# Designing an antibody Fv against SsgA

A phenylalanine on a loop of the sporulation protein SsgA marks the site studied here, beside a stretch of strands bearing aliphatic side chains and a histidine. The binder is an antibody Fv. All structures are predictions, and every effect on binding is computed from them, not measured.

Target sequence: MHALTTPITMRLITGERHTRDLDVAWSYRPDDPCVISLDFRGSGSDAVWELSRDLLAAGVRTPAGEGDVHVSPFDGTRTLIALGGVEGVALLAVRTEELDRFLAATDELVPAGSEHSRIDWDHDLARLLAG

Starting design: VH: EVQLQQSGAELVKPGASVKLSCTASGFLILMMQIHWVKQRPEKGLEWIGRIYSVLGSIKYDPKFQDKATITADTSSNTAYLQLSSLTSEDTAVYYCAGQAGNGFNYWGQGTTLTVSS VL: DIQMTQSPASLSASVGETVTITCRASGNIDNELAWYQQKQGKSPQLLVYNANTLADGVPSRFSGSGSGTQYSLKINSLQPEDFGSYYCQHYNDNSVTFGGGTKLEIK

This is the structural model for those sequences.
Amino acid sequence: MHALTTPITMRLITGERHTRDLDVAWSYRPDDPCVISLDFRGSGSDAVWELSRDLLAAGVRTPAGEGDVHVSPFDGTRTLIALGGVEGVALLAVRTEELDRFLAATDELVPAGSEHSRIDWDHDLARLLAG
Amino acid sequence: EVQLQQSGAELVKPGASVKLSCTASGFLILMMQIHWVKQRPEKGLEWIGRIYSVLGSIKYDPKFQDKATITADTSSNTAYLQLSSLTSEDTAVYYCAGQAGNGFNYWGQGTTLTVSS
Amino acid sequence: DIQMTQSPASLSASVGETVTITCRASGNIDNELAWYQQKQGKSPQLLVYNANTLADGVPSRFSGSGSGTQYSLKINSLQPEDFGSYYCQHYNDNSVTFGGGTKLEIK
């Protein structure tokens, strides 16, 4: 199965009327089917974030949060993603159509609801037997 | 799931001020618009204003511009409505409502304010 | 400023009937309109947004329609749980205006 990687521009909201566009590499691997990676290293950051695919899909339609990640509709054309903890939160807007297109591409590789049948359970079994 | 919990009922005298609260759980108020709505007994709904903390934006209906002050504390996930110079016309149930995208999707249970001498 | 005129102010109907509530705006609002239901002693609940989009979990017997200055909420085959008050709402980035409400009562 081929990994999926695409650049998507995200808008970092840094204050009232202050924004900065970032080119973020979004990637998905069928052998890690529950996770979408956001790679910010091309934008001068050392950060790579791993987000739940299900959380992203839910957050496009209605506010959804899990741990340090929150996703919600922002306006009629963009989705808002909050990354981070109580002392600092990065607020990023992404065009909803681009997010939806990426999620649809991941669904073509591993349909939603079938993720666990595609997980490398030999690896999981080996870990269980070692412990 | 998103829930909005409002502070308890208030009984106050004319001329006083009151500060009502609306605490969110299950999501960040930083990322949603929080609206305040007044409903007098057997009356309709009146929009007071809203705060959208991600944009640092606060808007008021002109009718309430000199009556109401809306604030939020994102660290406690709580929005506030302060009402000043209270009169009997301020006796009402006050709702907070959350908007993420379209329409007011989430509503608090309401806070009853009674202004009585 | 946009003013919303909602009619009728009250309406009596029997279970199983179809009813229509209307809302007229003082100017074109480009489908920036929502409908809410409020049962006695409860908070309002969103039914319809953007004039014709059903909110999640709302039964398909509810529908919104209209454009420009004239909008309607239709309730097909009324159920006992549908009785209560209904409000239209115009919204934009700067302001929100509710209609005067319609009390829907069992005949």

HC and LC denote the binder's heavy and light chains, each numbered sequentially rather than by an antibody convention. Residues without either label belong to the target. Each variant is compared with the working design, the best one so far.

## HC L30E

Problem: What happens when HC L30E puts a carboxylate in CDR-H1?

Solution: Predicted affinity falls. HC Leu30 rests against Leu91 on a target strand, whereas the glutamate variant has no reliable pose. A charge is probably costly against this nonpolar neighbor, so leucine stays.

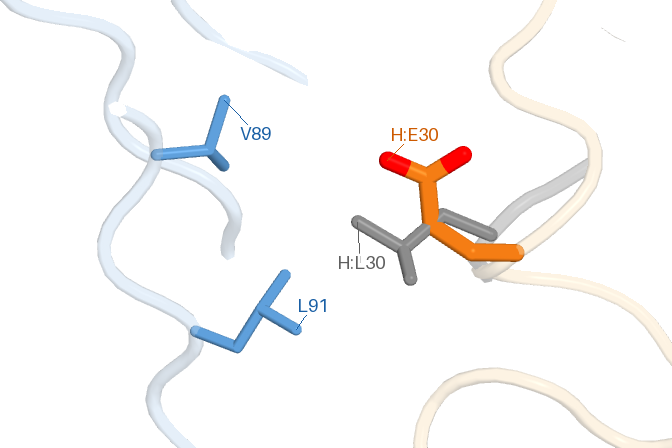
HC L30E near Val89 and Leu91, with the old side chain gray, the new one orange and target residues blue. These views use one predicted model apiece and draw its polar contacts as dashes; the text goes by what most predictions agree on, which may be fewer bonds.

## HC F27Y

Problem: HC F27Y adds a hydroxyl to a CDR-H1 ring. How does the design respond?

Solution: The calculation strongly disfavors it. HC Phe27 nestles among Pro63, Ala64, His70 and Ser72, and with tyrosine the complex cannot be placed confidently. The hydroxyl may lack room or a hydrogen-bond partner there.

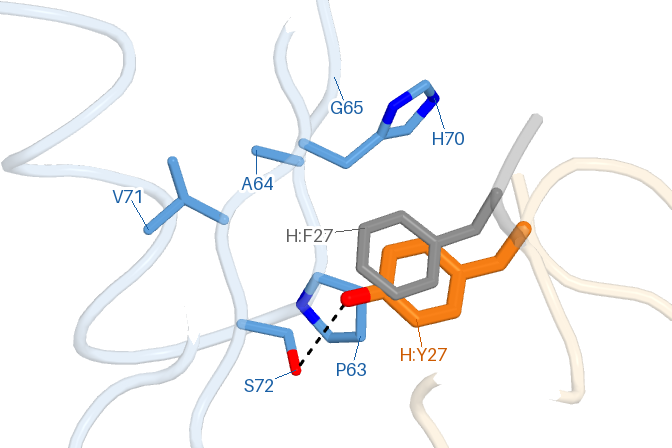
HC F27Y with Pro63, Ala64, His70 and Ser72.

## HC Y52N

Problem: What follows when HC Y52N trades a CDR-H2 aromatic for a small amide?

Solution: The modelled interaction gets weaker. HC Tyr52 lies against Phe74 and hydrogen-bonds to its backbone; the asparagine variant gives no dependable pose. Asparagine can form hydrogen bonds but likely lacks the reach and surface to cover that ring.

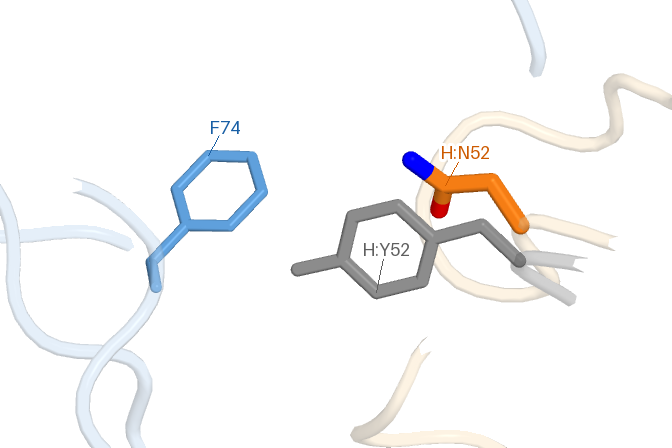
HC Y52N beside Phe74.

## HC M31F

Problem: HC M31F exchanges one CDR-H1 hydrophobe for another. What is the effect?

Solution: Predicted affinity is much lower. HC Met31 fits against His70, Val71, Leu80, Ile81 and Ala82, while phenylalanine leaves the binding geometry uncertain. A flexible, unbranched chain probably follows this surface in a way a rigid ring cannot.

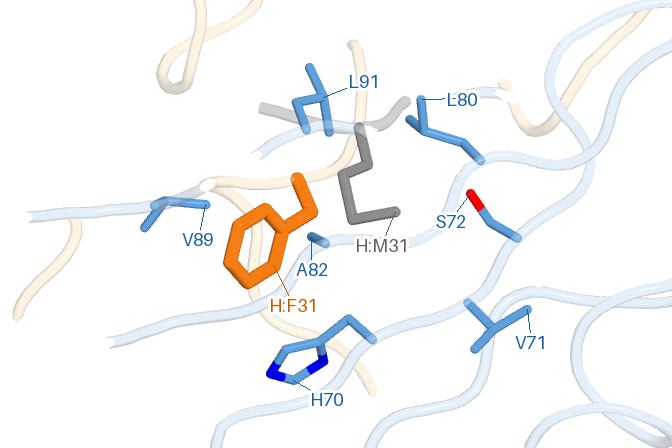
HC M31F among His70, Val71, Leu80 and Ala82.

## HC V54A

Problem: How does trimming a CDR-H2 side chain with HC V54A affect the design?

Solution: Predicted affinity rises. HC Val54 presses on Ile13, Leu80 and Leu91, which alanine only brushes. Meanwhile HC Ser57 gains packing and a hydrogen bond with Glu16, suggesting that the smaller residue lets the loop settle differently. This variant becomes the working design.

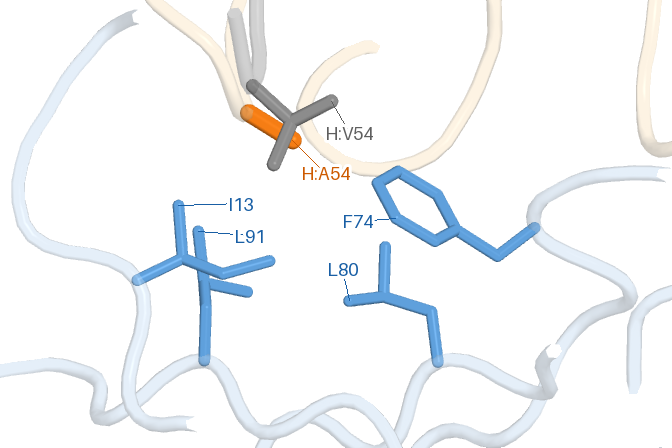
HC V54A with Ile13, Leu80 and Leu91.

## HC M32L

Problem: What does HC M32L, a branched replacement in CDR-H1, do?

Solution: The modelled interaction gets stronger. HC Met32 has no consistent target contact, and leucine just grazes Pro63. So light a touch hardly explains the gain, though the less flexible side chain might steady the loop. The substitution is carried forward.

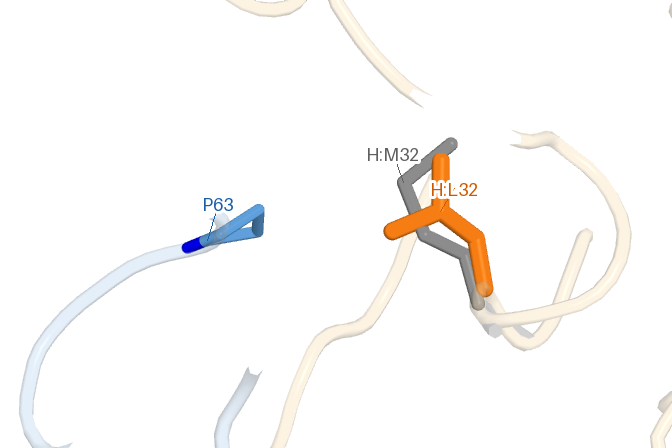
HC M32L near Pro63.

## HC S57Y

Problem: HC S57Y moves a CDR-H2 hydroxyl onto a large ring. What results?

Solution: Predicted affinity is lower. HC Ser57 packs and hydrogen-bonds with Glu16, but tyrosine merely skims Glu16 and Arg17. A backbone-to-backbone hydrogen bond between HC Leu55 and Glu16 also disappears, so the ring may displace the loop. Serine is kept.

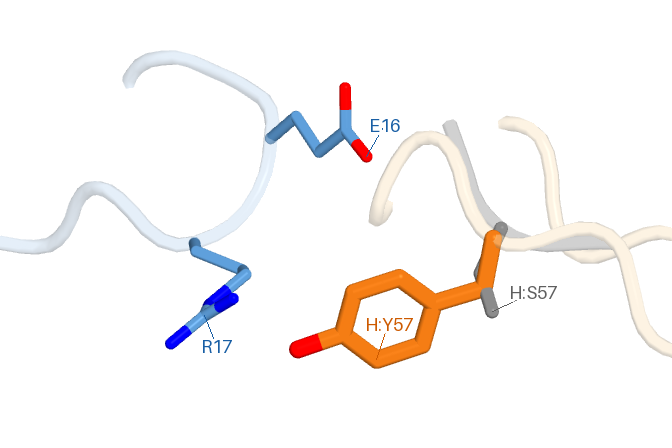
HC S57Y with Glu16 and Arg17.

## HC G56D/N102H/F104M/N105A

Problem: How does HC G56D/N102H/F104M/N105A, spanning CDR-H2 and CDR-H3, fare?

Solution: The calculation favors it. HC Asp56 lightly touches Gly15 as well as Glu16, which the glycine already brushes. HC His102 likewise adds Asp75 to the asparagine's faint contact with Gly76. HC positions 104 and 105 have no lasting target contact before or after, and HC Ser57 loses its packing and hydrogen bond with Glu16.

These contacts do not explain the gain, and no single substitution can take the credit. All four enter the working design.

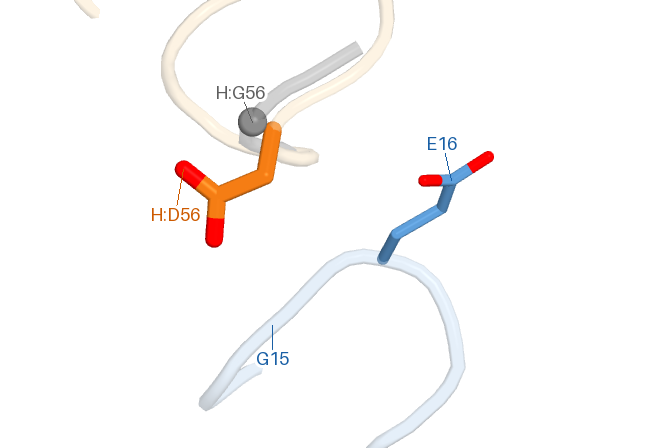
HC G56D near Gly15 and Glu16.

## HC S53P

Problem: What comes of constraining the CDR-H2 backbone with HC S53P?

Solution: Predicted affinity is about the same. Neither residue makes a steady target contact, and the loop apparently tolerates proline. The working design retains serine.

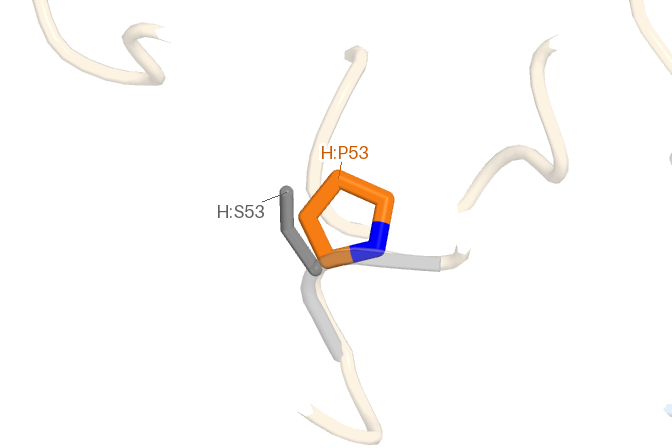
HC S53P, with no target residue close enough to draw.

## LC E32N

Problem: LC E32N removes a negative charge from CDR-L1. Does it matter?

Solution: The modelled interaction hardly changes. Neither glutamate nor asparagine engages the target consistently, which probably makes the charge unimportant here. The substitution is not adopted.

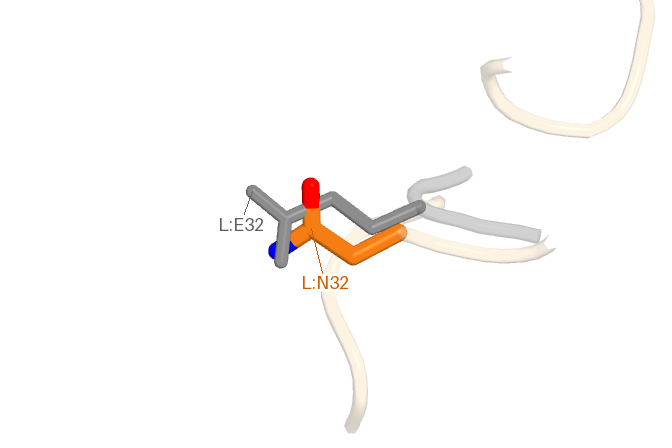
LC E32N, with no target residue within drawing range.

## HC D56G/G101A with LC N92D/N94D

Problem: What happens when HC D56G/G101A, in CDR-H2 and CDR-H3, is combined with LC N92D/N94D in CDR-L3?

Solution: Predicted affinity falls sharply. HC Gly101 skims Pro73, Phe74 and Asp75, whereas alanine packs against Pro73. Restoring HC Gly56 loses the light touch on Gly15, and HC Ser57 again leans on Glu16. Neither LC position holds a target contact before or after.

Added packing thus does not guarantee a predicted gain. The methyl group might shift CDR-H3, or the new LC charges might be unfavorable, but their effects cannot be separated. The working design stands.

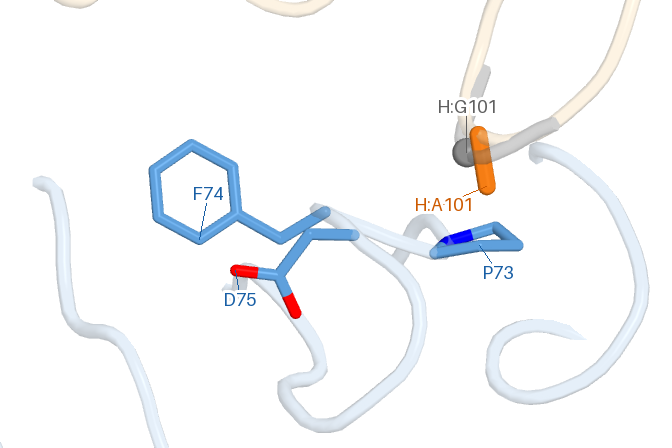
HC G101A with Pro73, Phe74 and Asp75.

## HC Y52F/D56H/G101H/Y106I

Problem: How does the design respond to HC Y52F/D56H/G101H/Y106I in CDR-H2 and CDR-H3?

Solution: The modelled interaction gets far weaker, and no trustworthy pose emerges. In the working design, HC Tyr52 packs with Phe74, HC Asp56 grazes Gly15 and Glu16, and HC Tyr106 rests on Pro63 while hydrogen-bonding to Thr62. Histidine may be too bulky where HC Gly101 passes Pro73 through Asp75, but any of these substitutions could contribute. None is kept.

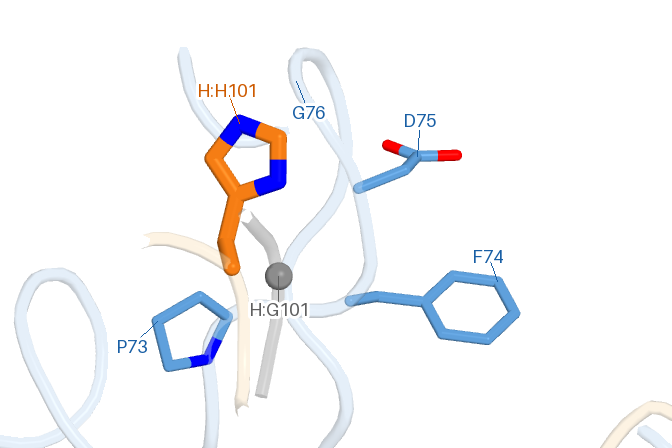
HC G101H beside Pro73, Phe74, Asp75 and Gly76.

## HC Y106H

Problem: What does HC Y106H, a smaller ring in CDR-H3, do on its own?

Solution: Predicted affinity is essentially unchanged. Histidine gives up the tyrosine's hydrogen bond to Thr62 and only brushes Pro63, so those contacts appear to contribute little overall. Tyrosine remains.

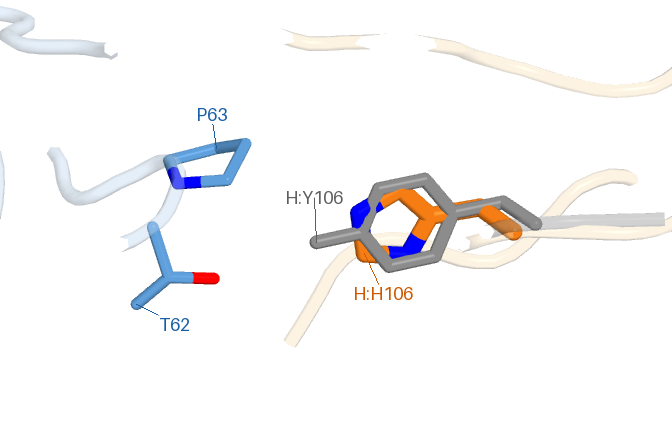
HC Y106H with Thr62 and Pro63.

## HC L28F/Y52G/A54V/Y106T

Problem: HC L28F/Y52G/A54V/Y106T alters every HC CDR. What is the outcome?

Solution: The variant is heavily disfavored by the calculation and has no reliable pose. It enlarges HC Leu28, which lies against His70, and shortens HC Tyr106 beside Thr62 and Pro63. It also removes the ring covering Phe74 and restores valine near Ile13, Leu80 and Leu91. Those last two substitutions are plausible causes given the earlier single variants, though neither is isolated here. The working design is unchanged.

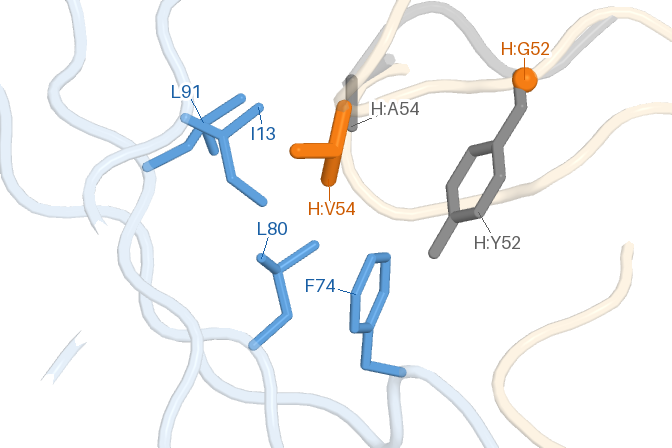
HC A54V/Y52G overlaid on the working design's pose, with Ile13, Phe74, Leu80 and Leu91.

## HC L55E/G101A/H102N/M104F

Problem: What follows from HC L55E/G101A/H102N/M104F, which adds a charge to CDR-H2 and reworks CDR-H3?

Solution: Predicted affinity is far lower, and the binding geometry is uncertain. HC Leu55 packs against Phe74 and shares a backbone hydrogen bond with Glu16, so glutamate would bring a charge near both a nonpolar ring and another acid. The variant also enlarges HC Gly101 beside Pro73, replaces HC His102 near Asp75 and Gly76, and reverts the noncontacting HC Met104. The cause cannot be singled out, and the set is dropped.

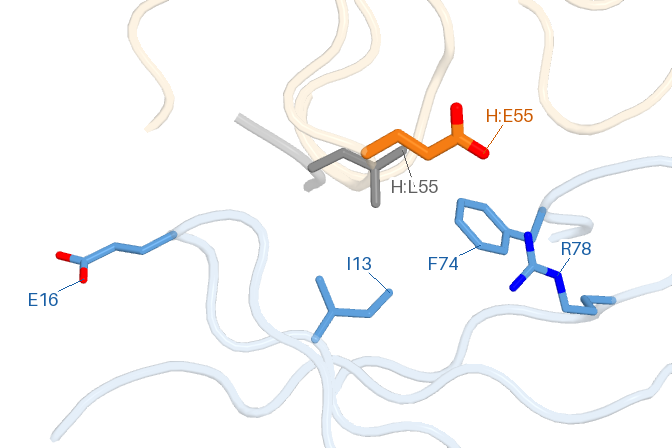
HC L55E with Ile13, Glu16, Phe74 and Arg78.

## HC F27Y/M31K/Y52I/G101N

Problem: How does HC F27Y/M31K/Y52I/G101N, spread across the HC CDRs, fare?

Solution: Predicted affinity falls steeply, with no dependable pose. HC F27Y, beside Pro63 and His70, is already strongly disfavored alone. Lysine would put a charge where HC Met31 meets Val71, Leu80 and Ala82, isoleucine removes the aromatic partner of Phe74, and asparagine may crowd Pro73 through Asp75. Several penalties probably combine, and none of the substitutions is carried forward.

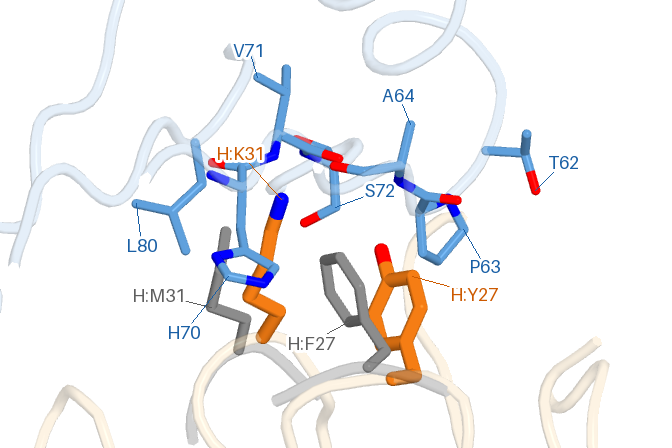
HC M31K/F27Y overlaid on the working design's pose, with Pro63, His70, Val71 and Leu80.

## The resulting design

The best design carries HC M32L/V54A/G56D/N102H/F104M/N105A and the original LC. Its predicted affinity is far higher than that of the starting design, although the modelled interface is only moderately confident.

Final design: VH: EVQLQQSGAELVKPGASVKLSCTASGFLILMLQIHWVKQRPEKGLEWIGRIYSALDSIKYDPKFQDKATITADTSSNTAYLQLSSLTSEDTAVYYCAGQAGHGMAYWGQGTTLTVSS VL: DIQMTQSPASLSASVGETVTITCRASGNIDNELAWYQQKQGKSPQLLVYNANTLADGVPSRFSGSGSGTQYSLKINSLQPEDFGSYYCQHYNDNSVTFGGGTKLEIK

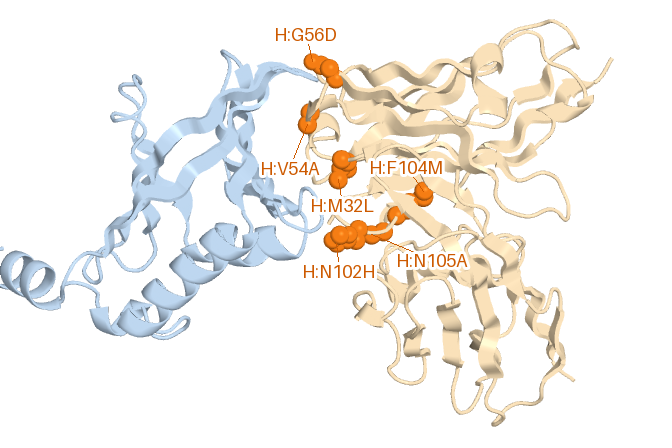
The final complex, with the target pale blue, the binder pale orange and side chains that differ from the start as orange spheres.

## What SsgA wants from a binder

The predictions favor a largely nonpolar HC interface. In CDR-H1, they prefer phenylalanine at HC 27 between Pro63 and His70, leucine at HC 30 against Leu91, and flexible methionine at HC 31 over Val71, Leu80 and Ala82. HC Leu28 supports this patch at His70, and leucine is preferred to methionine at HC 32.

In CDR-H2, they favor HC Tyr52 against Phe74 and small residues at HC 54 and 57. HC Leu55 adds packing on Phe74 and a backbone bond to Glu16. HC Ala100, HC Tyr106 and the framework's HC Val2 surround Pro63, with histidine tolerated at HC 106.

The calculations argue against a hydroxyl on the HC 27 ring, a charge at HC 30, a rigid ring at HC 31, a small amide at HC 52 and a bulky aromatic at HC 57. Glycine is the cautious choice at HC 101: every variant replacing it has much lower predicted affinity, though each also carries other substitutions.